# Fitting a minibinder to the helices and strand of a DUF3806 protein

A surface that mixes hydrocarbon, charge and exposed backbone asks a partner to displace water while replacing the polar bonds that water supplies. The target here, a DUF3806 domain-containing protein from Pseudomonadota, poses this problem across several helices and a neighboring strand. The binder is a 68-residue miniprotein. Every structure and every effect on binding described below comes from computation, not experiment.

Target sequence: MTQSIETLNEEDIQRIEAHREWVVGHFEDAKGYEPLSAKLRVIQAVLDNGWAEKTETWKLQSLGIALGDALVQEMPQLSWVAVEDEFGRDPALRWLETTVLIFPLTAISKRVEDDVAVDAFEMFGGFLKTINDVIQSADP

Starting binder: MPPSDLTEEELRAYLADVIRRASSGELSPSALRAVEEALDDIVDAGLTSPLQQFARARRRLLRRRRRR

The predicted pose of the binder on its target:
């Protein structure tokens, strides 16, 4: 075993919302976060301006949540779920009711921590390409 | 990466082109790196052997945990 894919419980929702609120706070008002391009621009701006330092894992993970929000907005068949296994419980995106999962929470933080440059727009495109390839291969 | 001085309309057009290139499979060097990196973040639990799924999940969890 032993992985379970579950709907978000109250704790999961609060965790995701706290991250999202930190990102949204960089706009004059919350509507500024709604456009797809704005989500990606704010990710890049946070990184470029040093508003989330390499050691500030929670802030870097907030950027991962924003990336996840952008993916759901572009691909509405994705939904936020919780994935629990022996290593912990994390938010993820699930394609429809399949077993295809995307883990955006740590996607940006792990790259920053490894000193890998992040281009949020190209990263988003790479995720779209990879998701589409995986779902086409997952066929049934 | 888009210029920082684009209007909202110009930025949306830039992004539409990123999406179009992702769909068509035409990849810049940076997009190719992004695809290679995304493979660690995207899984199909139904198609990969249990051992491969375990190894990928463990790597993912270890990388998301920060030592204090």

Each mutant is built from, and compared with, the best design so far, called the incumbent.

## The binder's strand and its flanks

If L47D is introduced, the predicted verdict for binding is impairment. The binder's Leu47 lies in a loop beyond its strand and has no lasting contact with the target. The mutant cannot be placed reliably, and the contacts do not say why. The starting design remains the incumbent.

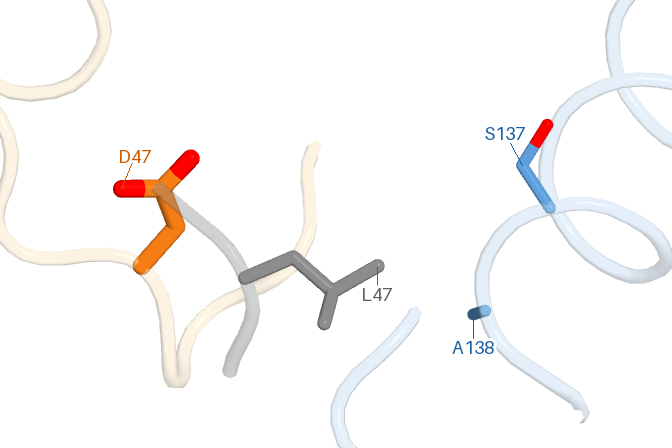
L47D near target Ser137 and Ala138, with the old side chain in gray, the new one in orange and target residues in blue. Dashes in these pictures mark polar contacts in a single prediction; the text follows the consensus of the predictions, so the two can differ.

Judged against the incumbent, the D40K mutant's predicted hold is far looser. Asp40, on the binder's second helix, only grazes target Lys110. Reversing its charge may set up repulsion, though with no dependable model of the complex this is conjecture. Asp40 stays.

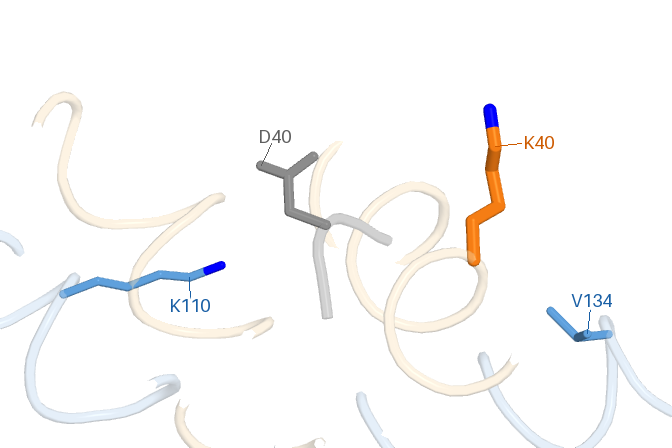
D40K laid onto the earlier design's pose, with target Lys110 and Val134.

Incorporating D44L is expected to reduce affinity sharply. Asp44, on the binder's strand, hydrogen-bonds to target Thr99 and rests against Val100. A leucine side chain cannot form such a bond, which may be why the mutant finds no settled position. It is discarded.

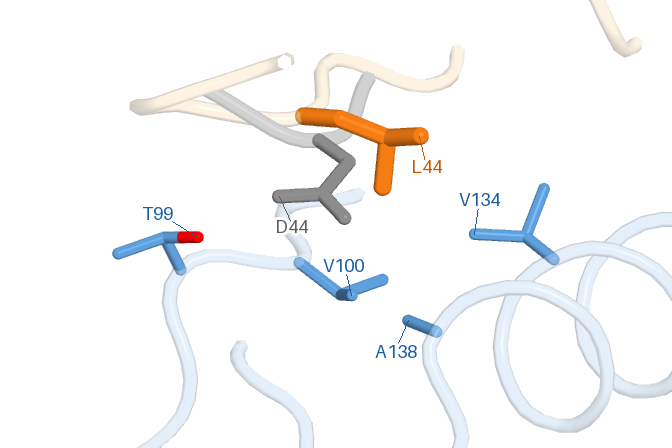
D44L with target Thr99, Val100, Val134 and Ala138.

## The two contact helices

The computed binding call for I19V is a loss. Ile19, on the binder's first helix, lies against target Glu74, Phe124 and Leu128. Valine is one carbon shorter and may underfill this largely apolar patch, but its placement is uncertain. Isoleucine is retained.

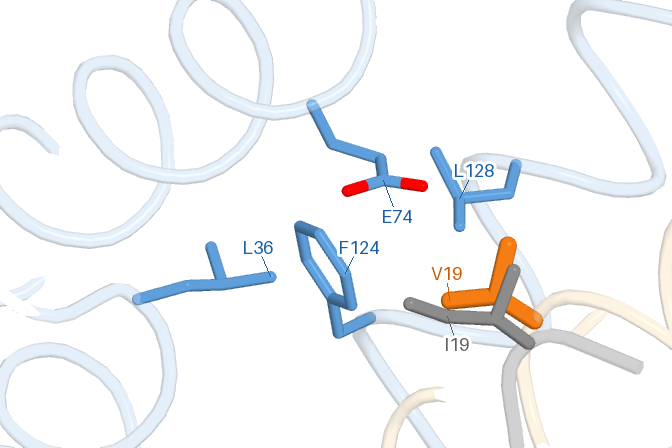
I19V with target Leu36, Glu74, Phe124 and Leu128.

If R12S, E37K and L47Q are introduced together, the modelled verdict is severe impairment. In the incumbent, Arg12 merely brushes target Ser37, Leu47 has no steady partner, and Glu37 on the second helix forms a salt bridge with target Arg111. Lysine would turn that attraction into repulsion, making it a natural suspect. However, the mutant yields no trustworthy complex and no mutation is isolated. All are dropped.

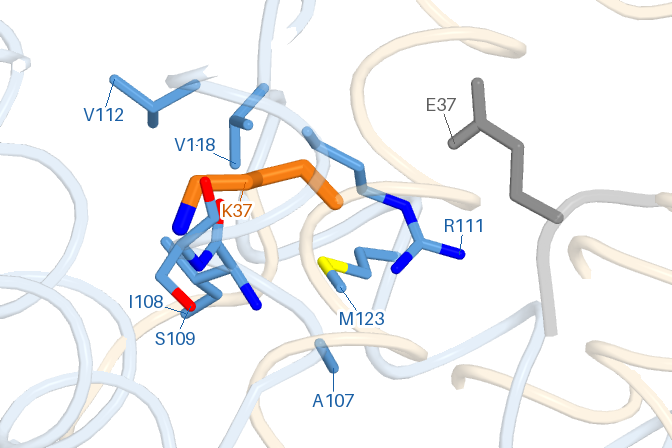
E37K laid onto the earlier design's pose, with target residues including Ala107, Arg111 and Met123.

Against the incumbent, the V18F mutant's predicted hold is firmer. Val18, on the first helix, scarcely reaches target Phe121 and Gly125, whereas phenylalanine lies against Glu122, Gly125 and Gly126. Glycines leave a helix's backbone exposed, and a flat ring is plausibly a good cover for it. Elsewhere, binder Glu8 gains contacts with target Pro35 and Leu36, while binder Met1 leaves Gln44 and Asp119. This mutant becomes the incumbent.

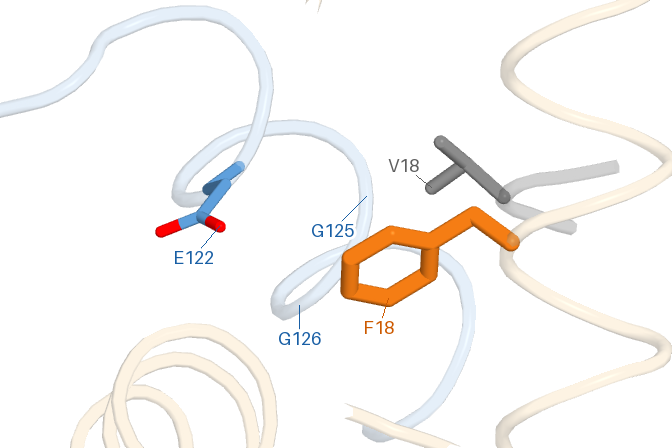
V18F, with the old binder laid onto the new pose, beside target Glu122, Gly125 and Gly126.

## The start of the first helix and other polar contacts

Incorporating E8Q, A34Q and R60H is predicted to reduce affinity greatly. Binder Glu8 sits against target Pro35 and hydrogen-bonds to the backbone of Leu36 and Ser37, as well as to the Ser37 side chain. Gln8 keeps only a glancing touch. The binder's Gln34 adds contact with target Met123, and its His60 adds hydrogen bonds to Asp85 and the Phe87 backbone, yet the set fails. The lost bonds at position 8 may contribute, although blame cannot be apportioned.

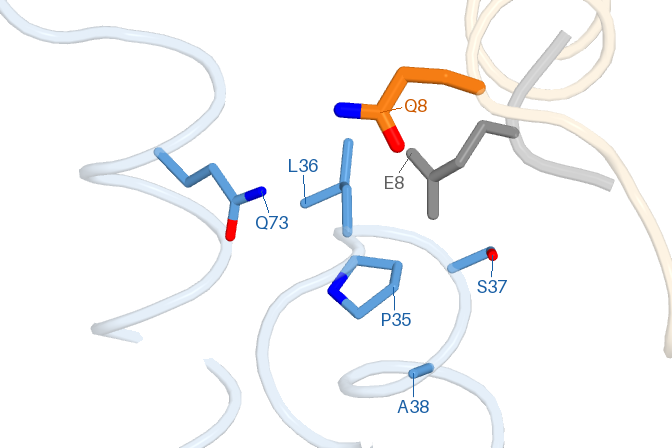
E8Q with target Pro35, Leu36, Ser37, Ala38 and Gln73.

The predicted binding call for E8D is a gain. Binder Asp8 keeps the glutamate's hydrogen bonds to target Leu36 and Ser37. These residues begin a helix, where free backbone NH groups and the helix dipole favor a carboxylate. The contacts change little, but the shorter side chain may give up less flexibility to make the same bonds. Asp8 is carried forward.

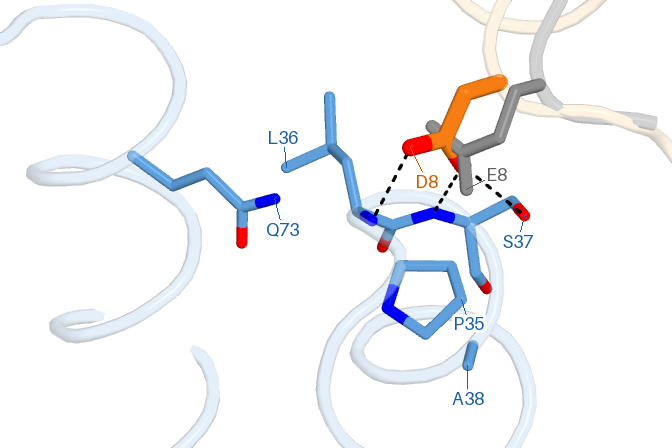
E8D with target Pro35, Leu36, Ser37, Ala38 and Gln73.

## The apolar face and its charged rim

If L15F and D41F are introduced, the computed verdict is essentially no change. On the first helix, Phe15 extends leucine's contacts with target Phe124 and Leu128 to Leu40, Phe121 and Gly125. At the end of the second helix, Phe41 keeps the backbone hydrogen bond to target Phe103 but trades aspartate's salt bridge with Lys110 for packing against Lys110 and Thr106. Binder Leu11 and Tyr14 lose contacts, so gains and losses may cancel. The incumbent stands.

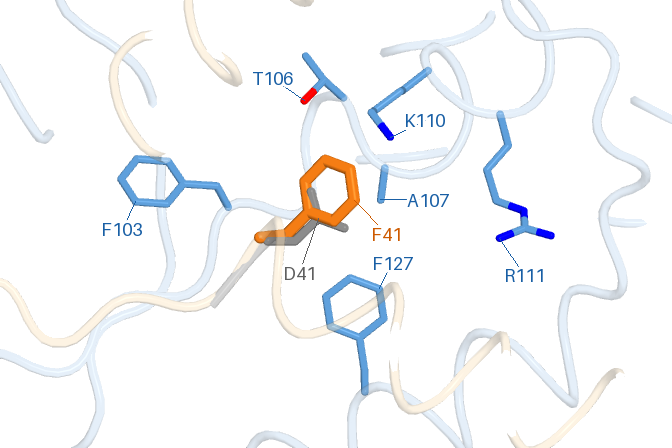
D41F with target residues including Phe103, Ala107, Lys110 and Phe127.

Compared with the incumbent, the F18L mutant's modelled hold is much looser. It gives up the ring that covers target Gly125 and Gly126, and no convincing complex emerges. Branched leucine, like the original valine, probably suits this flat patch less well, so Phe18 stays.

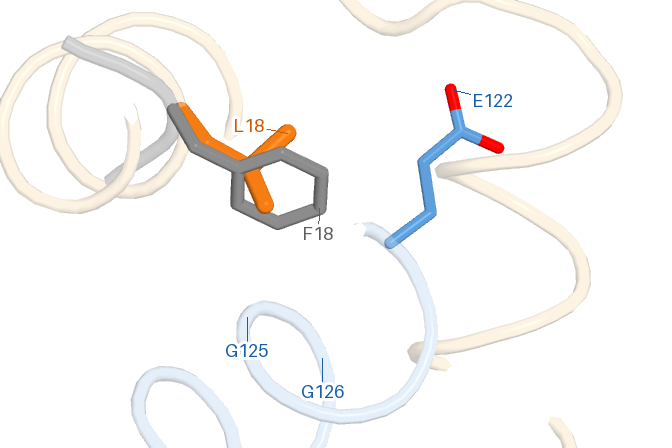
F18L with target Glu122, Gly125 and Gly126.

Incorporating E37D is not expected to alter affinity appreciably. The binder's salt bridge to target Arg111 gives way to a hydrogen bond from its backbone to the same arginine. That particular bridge thus seems dispensable, at least while the residue remains acidic. Glu37 is kept.

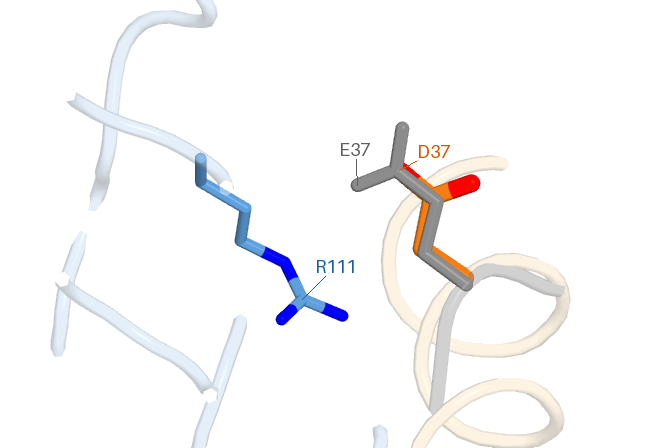
E37D with target Arg111.

The computed call for L15F, D41F and I42V together is a gain. The phenylalanines pack much as they did in the paired mutant, with Phe41 now against target Phe103, Ala107 and Phe127. Since that pair was neutral on the same incumbent, I42V makes the difference in this background. Val42, on the binder's strand, touches the same target residues as isoleucine: Ile102, Phe127, Thr130, Ile131 and Val134. The contacts therefore offer no explanation, though a smaller residue might ease crowding beside the new ring. All three mutations enter the incumbent.

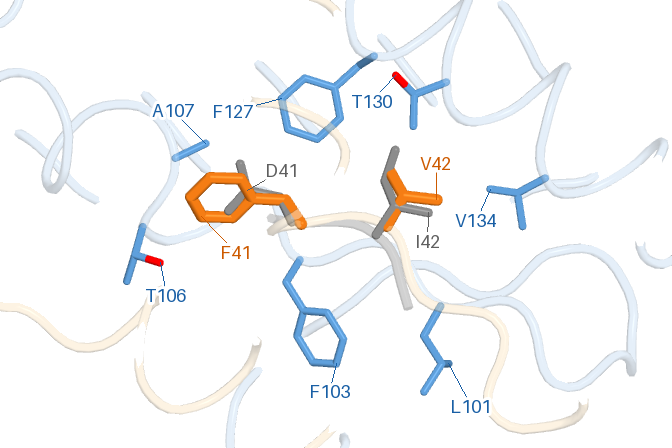
I42V and D41F with target residues including Leu101, Phe103, Phe127, Thr130 and Val134.

## The outer contacts and the middle of the second helix

If D8Q, A45D and L61K are introduced, the predicted verdict is impairment. Gln8 again lacks the hydrogen bonds to target Leu36 and Ser37. Just past the binder's strand, Asp45 loses alanine's backbone bond to target Thr99, and on the third helix Lys61 gives up leucine's contact with target Phe87. Any of these losses could matter, and the set is rejected.

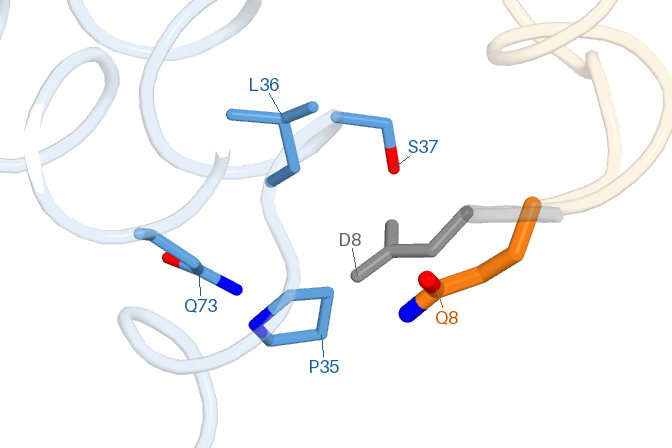
D8Q with target Pro35, Leu36, Ser37 and Gln73.

Beside the incumbent, the A38F mutant's expected hold is far looser. Binder Ala38 points its methyl group at target Phe127 and Thr130. A ring probably lacks room here, although the mutant has no reliable placement in which to check. Alanine remains.

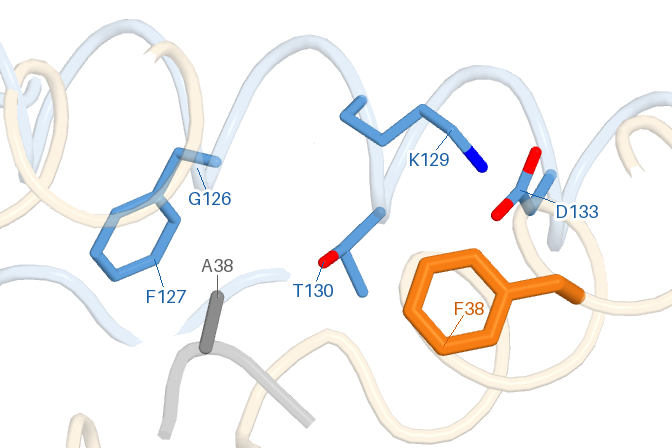
A38F laid onto the earlier design's pose, with target residues including Gly126, Phe127 and Thr130.

Incorporating A38Y is predicted to reduce affinity steeply. Tyrosine keeps alanine's partners and also reaches target Met123 and Gly126. However, binder Ser30 and Ala34 lose contact with target Glu122, and binder Val35 with Lys129. The ring appears to wedge the second helix away, so one residue touches more at its neighbors' expense. Ala38 stays.

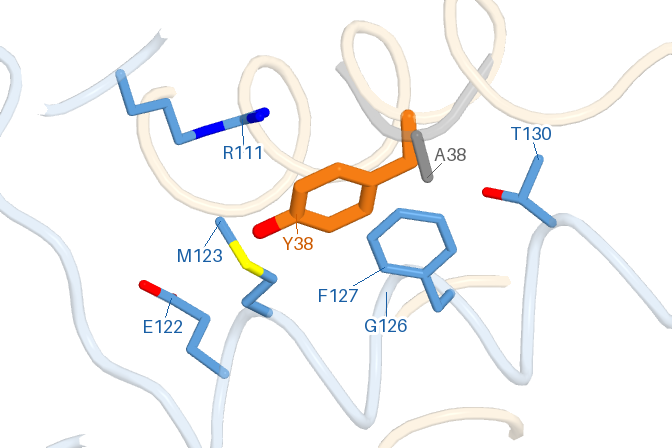
A38Y with target residues including Met123, Gly126, Phe127 and Thr130.

The modelled binding call for S23D with A45L is a gain. On the first helix, Asp23 turns serine's faint contact with target Lys129 into a salt bridge, though it also approaches the like charge of Asp133. Leu45 preserves the backbone bond to target Thr99 and adds packing against Gln3, Ile5 and Leu101. Either the ion pair or the added burial could be responsible, and both mutations are kept.

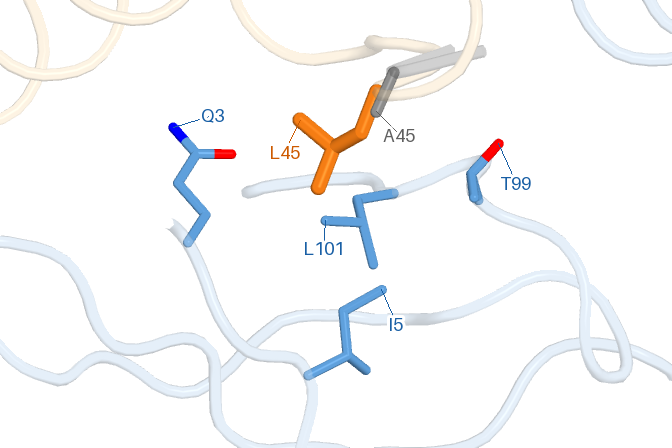
A45L with target Gln3, Ile5, Thr99 and Leu101.

## The assembled interface

This last incumbent is the best design overall, carrying E8D, L15F, V18F, S23D, D41F, I42V and A45L. Its interface is modelled with confidence, and it is predicted to bind far better than the starting design.

Final binder: MPPSDLTDEELRAYFADFIRRADSGELSPSALRAVEEALDFVVDLGLTSPLQQFARARRRLLRRRRRR

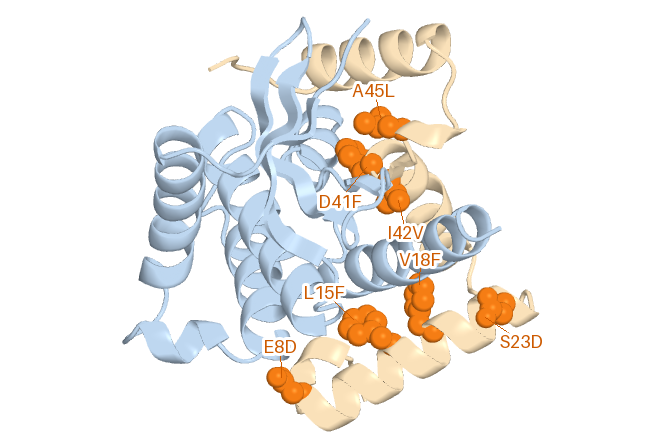
The final complex, with the target in pale blue, the binder in pale orange and the side chains that differ from the start as orange spheres.

The predictions favor side chains matched to the local depth of the target's surface. Binder position 18 does best with an aromatic ring over target Gly125 and Gly126, position 19 with isoleucine rather than valine near Leu128, and position 38 with a small residue against Phe127 and Thr130. Phenylalanines at 15 and 41 pay off when joined by valine at 42.

They also favor a binder strand that pairs with the backbone of target Thr99, Leu101 and Phe103, with aspartate at binder positions 40 and 44. Aspartate at 8 suits the start of the target helix at Leu36, and either acid serves at 37, facing target Arg111. Asp23 and Leu45 are supported only as a pair. The changes to avoid are a ring at 38, leucine at 18 or 44, lysine at 40 and aspartate at 47. Glutamine at 8 and lysine at 37 are also suspect, though they appear only alongside other mutations.